# A nanobody against RecF: side chains at the interface

The starting design was a 121-residue nanobody with no reliably predicted position on its target, the DNA replication and repair protein RecF of *Pseudoalteromonas atlantica*. All structures and binding outcomes described here were computed, not measured.

Target sequence: MKLDSVQIRNLRNLQHVTFKPSHGVNFILGINGSGKSSILEAIHYLGFGRSFRTSKHKNVIQNEQESFTVFCECLEDSTTQRLGLSRSINDTVSVSINGIKGNKVSDLVSLLPVQIFTPQSSDILLGAPKLRRKYIDWCLFHVEHSFLTCSNAYSRLLKHNNALCRKQQVGYANPQRVYWTDLLAQYGSELTEFRNAMMTRLIPLITSNLAQFLPEFCVEISYYRGWEKGLELNEALTKSADRDYKNGYISVGPHKADVRFKISGKPAQEVLSRGQLRMLVAALQLATTQCLMSYTQKTCIFLLDDVGAELDAAKREVFIDRLLESNTQLFVTAIEEHQLEFIDKYQNKKMFHVEHGQVREES

Starting nanobody: EVQLVESGGGLVQPGRSLTLSCAASGFTFSEYDYSWYRQAPGKQRELVAYIYGDSTLYADSVKGRFTISRDNAKNSIYLQMNSLRPEDTALYYCAAETTWLFEGTESTDYWGQGTQVTVSS

Predicted complex (target, then binder):
């Protein structure tokens, strides 16, 4: 879906903002503190059910307010959809889909594939394996109908099996331990099959994109499934059981998976500069956008926060061009107009100016 | 404020049935997945049943005898317990958690106070 209108109420410094974005590229210009990143945060909240800037929902709510609301109208196959999310200080979440309340956040998020590129996006590469797992799983969530159910079952079973390990660590054995571990293996194997198939789709796309963004490097991409080659997951869980009970947690499985990037046998994050790492992340996110387009008819909404600080001018233009070729609706923030000198070539565009939490469309 | 309140426990003879209820308030009911746990005297709390979307999971000891269900219109979760055995005697807890894909620090487990089930002749 592409956004036709956006309404934001009581989100940080945005008291009441309404604007009608282009289906192509939307440039959002303003100084730091004006509210430009808060506009992206509102759209991100529709696509993720959470902020990219804070884990604490209270920090997103405008001072002296009880809640914030984000509402949008979207076009899908000539049909207008009306989507809304509200979150209160008391952590009450309300989702509205076409005037009907009581929907899950996952129902809303499934309708609006959103990706974001920020100054912190290099954390995908520099951070813990969990961030690289979330990268794969975002694509699976939007492409594979049964992925969410499998992922939720695995997460719950993992939590339960970890609790059994902690109890056995202090001498309390559960007689049904093998049953729960076998269920963990069943759902863990299914989750791993989803991720293997997705990586097979993504690796060629990432590799092709890296030829444009980092032509001077050969980046080797591999997927570690979270346990030893040559074993089924139930065999690996059995083999690790004594260690897991001693340590109080399950040490093998898809929750230990990782995507590995190497250059000449070394981790890419040890070889690449900060700017080069941002190019690798751009290649990754372009690949998931391309994969989404290939396997679904869904439009990706792509948020580029502070594009002038993250990419040099030539790479910035190439990245935007490639995203638009993938049927993407773009929202791009910048501080100064000279960072956007290339925008005159885009026909389907709008420019917005943000001052003191107010948004003005440039005519 | 989040609350989970269990009811329907009691004293029952072996082979009989009970239905436990859990009334949820203070949050958007559809945002959560739900579980029943039990804790027998002197034993660890154990997972009995879990409901997530249209799917369920059961402990091996209750599979085929117990059924978890939910009613979104009544903000309620149920545990139908058939063919009860003395080993089913426990304090039964309702629990809720968010389990959607993009976990953050906002994911929280909520617990009821429990309802006692005693199976004896």

Numbering runs sequentially along each chain and follows no antibody scheme. Residues belong to the nanobody unless assigned to RecF, and each mutant was compared with its parent, the best design so far.

## Across the three CDRs

The first mutant, Y50L+D54G+S55R+E103S+S107D, altered CDR2 and CDR3 residues with no assignable contacts. Predicted binding improved slightly, and it became the parent. Its placement remained uncertain, so no contact explained the gain.

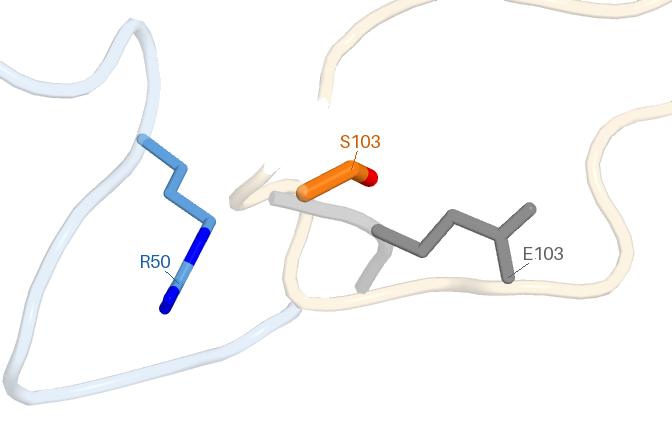
E103S is shown with RecF R50, with the old side chain in gray, the new one in orange and the target in blue. Only one of the repeated predictions is pictured each time, with dashes for its possible hydrogen bonds; the text counts only contacts that most of the models share.

R55S+W100V+L101W removed a CDR2 charge and moved a CDR3 tryptophan one place along. This mutant was predicted to bind about as well as the parent and was set aside. Neither had a dependable pose.

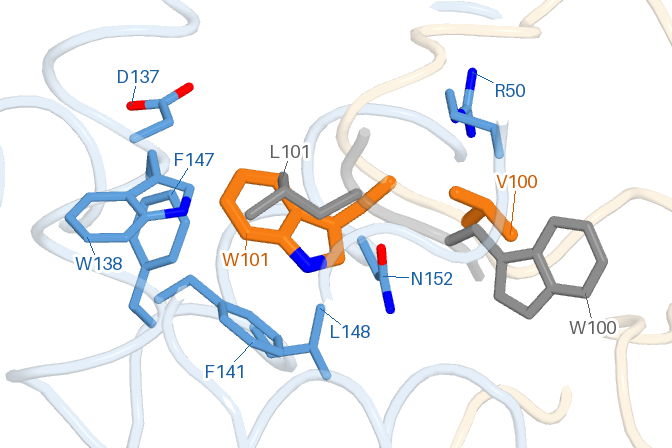
L101W+W100V is shown with RecF residues including W138, F141, F147 and L148.

Y34M+S35G+R55S paired the same CDR2 substitution with smaller residues in CDR1. Its modelled association was on par with that of the parent, which was retained. Contacts again could not be assigned.

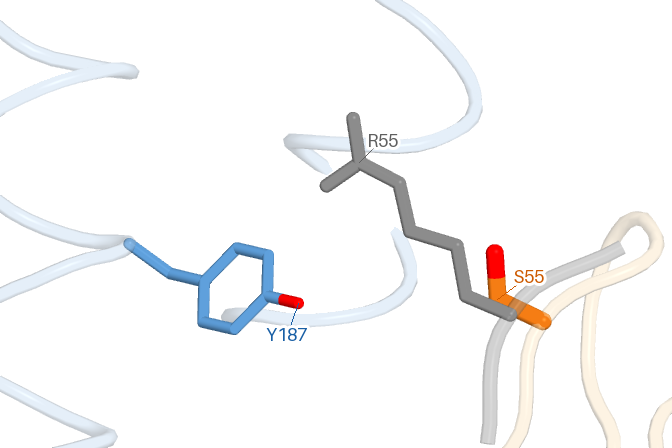
R55S is shown with RecF Y187.

E31D+A59D+F102V shortened an acidic side chain in CDR1, added one in CDR2 and removed a ring from CDR3. Predicted binding deteriorated, and the mutant was dropped, with no reliable pose to show why.

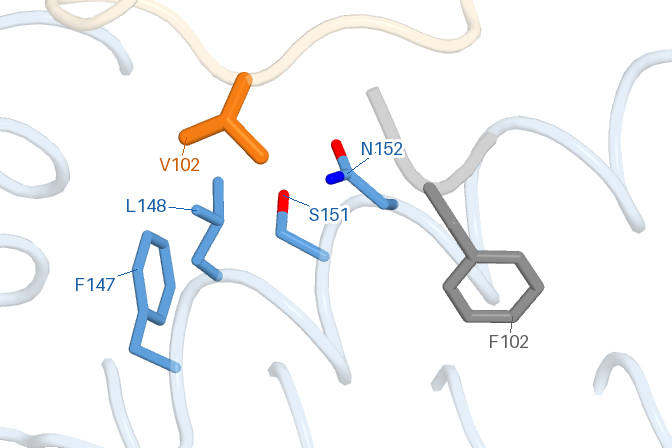
F102V is shown with RecF F147, L148, S151 and N152, with the old binder laid onto the new pose.

R55S+L101Y+F102T put a ring at position 101 and a small polar residue at 102. The mutant, also without a settled pose, was expected to bind less well and was discarded. Both setbacks had removed F102, suggesting that its ring mattered, although neither changed it alone.

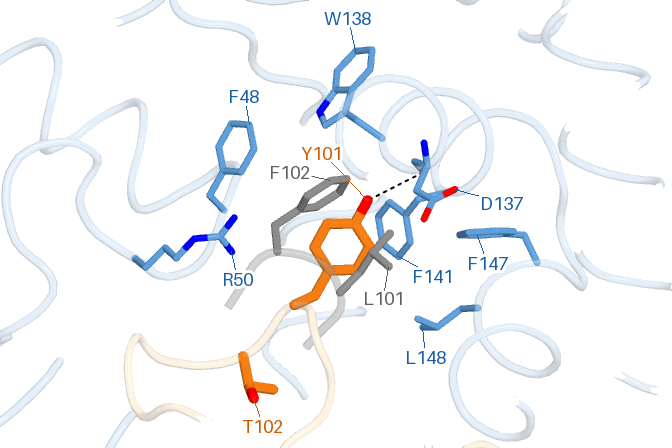
L101Y+F102T is shown with RecF residues including F48, W138 and F141.

## CDR3 and the CDR1 edge

R55S+T99V+W100D+L101W+D107S moved both the tryptophan and an acidic residue within CDR3, where the old side chains had no defined partners. Its computed association was favored over the parent's, and it was carried forward.

A credible pose now emerged. W101 lay against RecF D137, F141, F147 and L148, a largely nonpolar patch suited to an indole ring, and V99 rested on RecF S155 and R156. S55 and S107 grazed RecF T149 and K159, respectively, while D100 had no stable partner. Since R55S+L101W had brought no gain alongside W100V, the benefit probably required at least one of V99, D100 and S107.

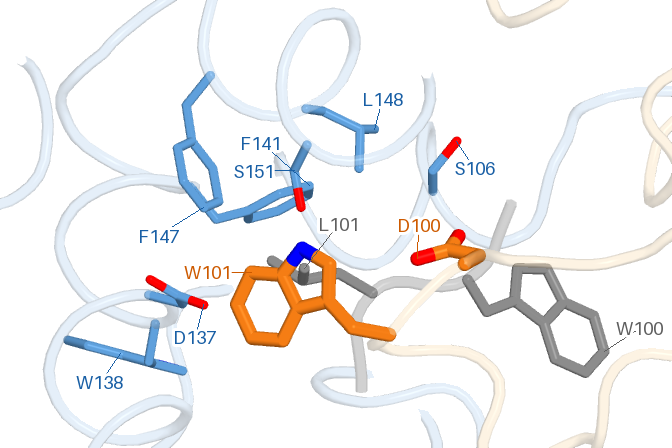
L101W+W100D is shown with RecF residues including D137, F141, F147 and L148.

Next came S30N+V99I+T105R. S30 had brushed RecF G102, N103 and K104, V99 had met RecF S155 and R156, and T105 had made no lasting contact. Predicted binding improved slightly, giving a new parent. N30 hydrogen-bonded to the backbone of RecF G102, I99 leaned on RecF R156, and R105 formed a salt bridge with RecF D91. The polar links may have helped, tempered by repulsion between R105 and the nearby RecF R87.

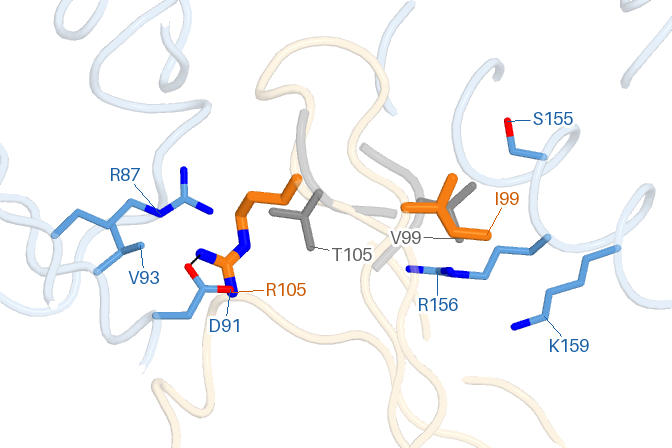
V99I+T105R is shown with RecF residues including R87, D91 and R156.

In E31M+S55Q+R105K, the outgoing glutamate had lain against RecF K104 and V105, hydrogen-bonding to the latter's backbone. S55 had skimmed RecF T149, and R105 had paired with RecF D91. The mutant was predicted to be about as able to bind as the parent, which stayed. M31 met RecF V93 and V105, Q55 rested on RecF T149, and K105 kept the salt bridge. The added packing may simply have offset the lost hydrogen bond.

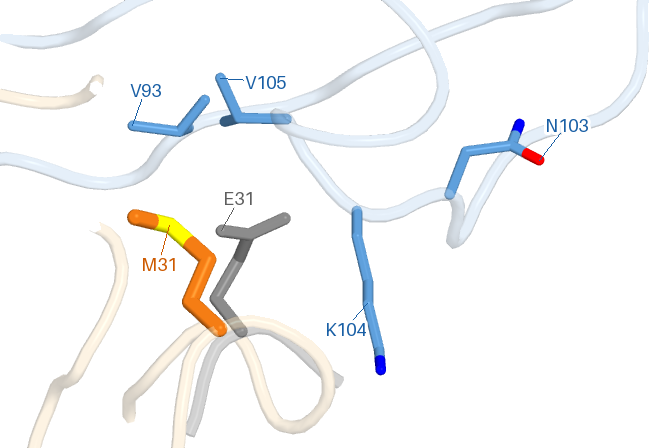
E31M is shown with RecF V93, N103, K104 and V105.

## The middle of CDR3

F102Y+E106T added a hydroxyl to a ring that had nestled against RecF V109, W138 and F141 while its backbone hydrogen-bonded to RecF R50. It also removed a glutamate with no steady partner. The modelled association was strongly favored over the parent's, and both substitutions were kept.

The nanobody shifted. Y102 now lay against RecF F48, R50 and K134, T106 reached RecF S155 and R156, and D100 gained a salt bridge with RecF R50, while CDR1 gave up some contacts. Tyrosine plausibly suited its more polar surroundings, and threonine offered a compact surface to the target helix, but their contributions could not be separated.

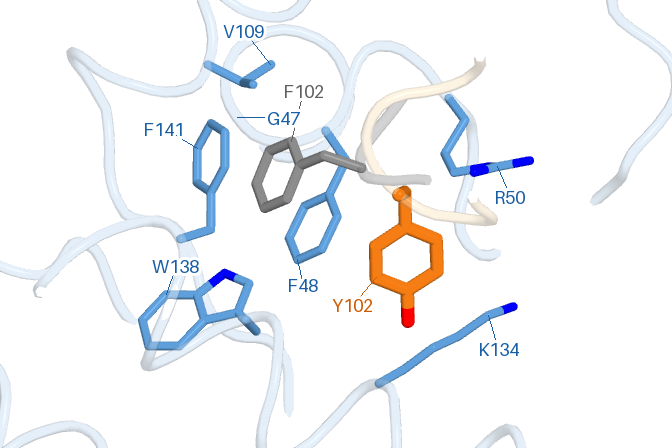
F102Y is shown with RecF residues including F48, R50, K134 and W138.

S103T added a methyl group to a serine at the fringe of RecF R50 and K134. Predicted binding held steady, and the parent remained. T103 settled against RecF K134, and Y37 gained a hydrogen bond to RecF R156, but that arginine lost its salt bridge with D33 and its packing with I99 and T106. Gains and losses apparently cancelled.

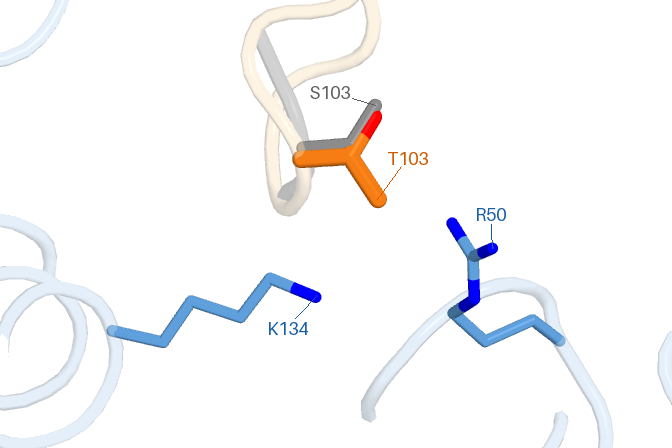
S103T is shown with RecF R50 and K134.

W101F+Y102W+R105E exchanged both aromatic residues and reversed a charge that no longer had a stable partner. W101 had contacted RecF F48, S106, V109 and F141 and hydrogen-bonded to the backbone of RecF F48, while Y102 had touched RecF F48, R50 and K134. The mutant was expected to bind less well and was dropped.

F101 kept nonpolar contacts, but its ring could not donate a hydrogen bond. W102 took over the bond to RecF F48, and E105 paired with RecF K130. These replacements seemingly did not make up for disturbing the tryptophan–tyrosine pair.

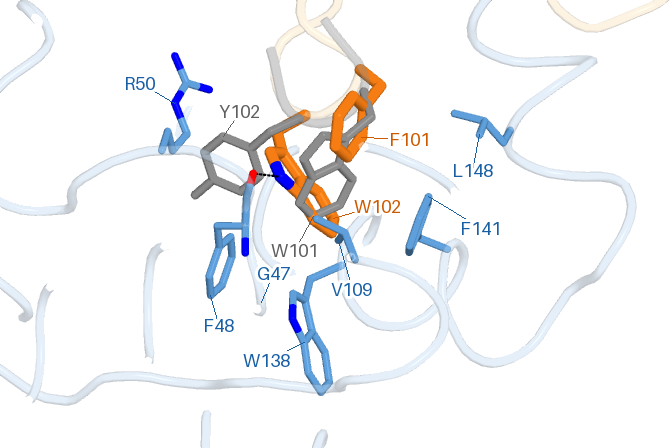
W101F+Y102W is shown with RecF residues including F48, V109, W138 and F141.

Y52N+I99S+W101R replaced the same tryptophan, along with Y52, which had rested on RecF A153, and I99, which had rested on RecF N152 and R156. Its computed association was strongly disfavored, and the parent stood. In a shifted pose, N52 met RecF N152, S99 made only glancing contact, and R101 hydrogen-bonded to RecF S151. D100 lost its salt bridge. The loss of so much nonpolar surface was the likely cause, with arginine a poor match for the patch that had held the indole.

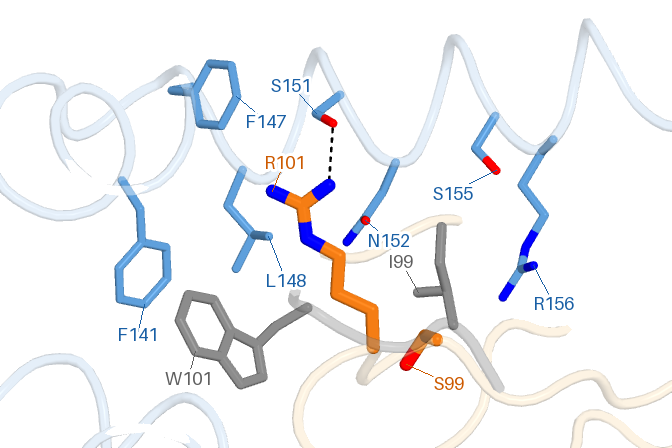
W101R+I99S is shown with RecF residues including F141, S151, N152 and R156.

Y102F+R105E+S107T removed the hydroxyl from the ring beside RecF F48, R50 and K134. It also changed the unpartnered R105, as well as S107, which had grazed RecF K159. Predicted binding deteriorated slightly, so the parent was kept. F102 retained the tyrosine's neighbors and added RecF W138, E105 and T107 gained nothing, and T106 lost contact with RecF R156. The hydroxyl may have been modestly useful, but R105E, present in an earlier setback too, could equally have been responsible.

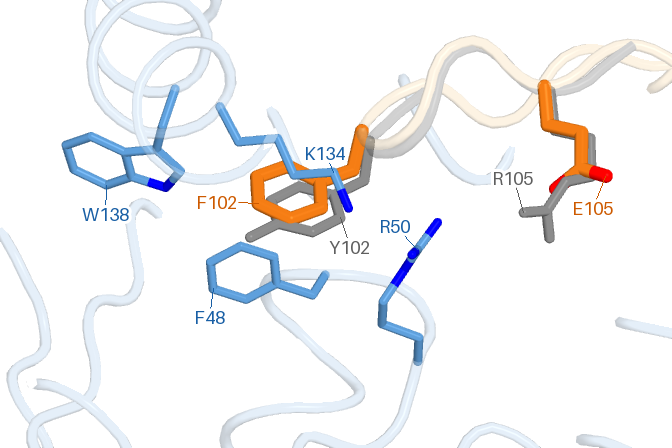
Y102F+R105E is shown with RecF F48, R50, K134 and W138.

## CDR2 and the target helix

L50W+S103T enlarged a leucine that had leaned on RecF R156 and again replaced the serine near RecF R50 and K134. The mutant was predicted to be better able to bind and was adopted. W50 spanned RecF A153 and R156, T103 met RecF K134, and Y37 again hydrogen-bonded to RecF R156. Because S103T alone had been neutral in the same parent, the gain probably depended on W50, whose broad ring could cover more of the helix.

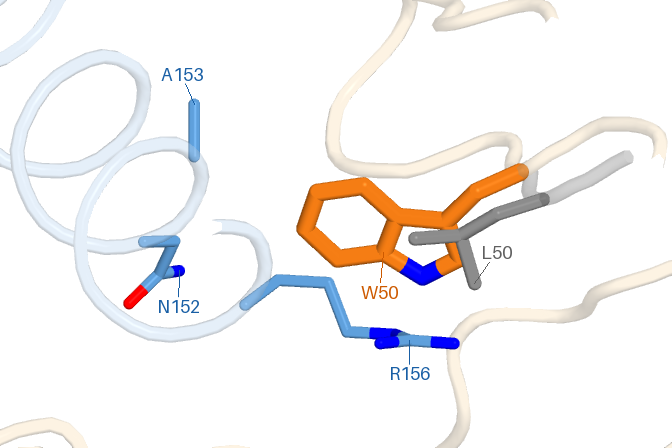
L50W is shown with RecF N152, A153 and R156.

## The whole interface

This last mutant was the best overall, with a confidently modelled interface and far better predicted binding than the starting design. Its net substitutions were S30N+Y50W+D54G+T99I+W100D+L101W+F102Y+E103T+T105R+E106T.

Final nanobody: EVQLVESGGGLVQPGRSLTLSCAASGFTFNEYDYSWYRQAPGKQRELVAWIYGGSTLYADSVKGRFTISRDNAKNSIYLQMNSLRPEDTALYYCAAETIDWYTGRTSTDYWGQGTQVTVSS

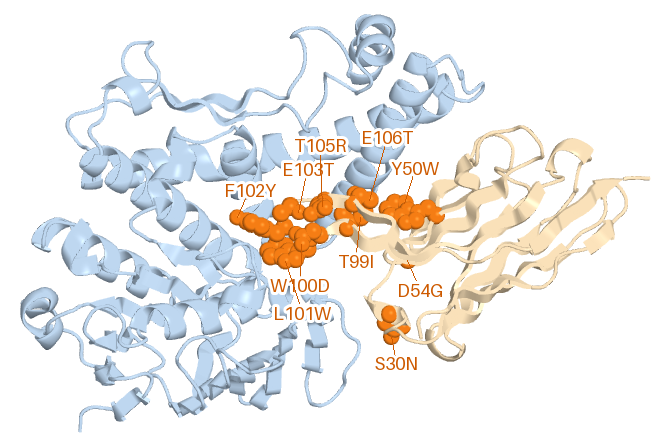
The final complex is shown with RecF in pale blue, the nanobody in pale orange and the side chains that differ from the start as orange spheres.

The predictions favored an aromatic pair in CDR3: tryptophan at 101 for the nonpolar patch around RecF F48, V109 and F141, and tyrosine at 102 beside RecF R50 and K134. Along the target helix from T149 to R156, they favored bulky packing residues, namely W50, Y52 and I99. Compact threonines at 103 and 106 met RecF K134 and K159.

Around this core, the acidic D33, E97 and D100 paired with RecF K104, R156 and R50, respectively. L47, L57 and A59 extended the packing toward RecF W180 and Y187, although none of these six positions was tested singly.

The predictions disfavored designs with small nonaromatic residues at 102, a rearranged aromatic pair, glutamate at 105, or polar residues replacing the packing side chains at 52, 99 and 101. Each of those cautions rested on substitutions made in combination.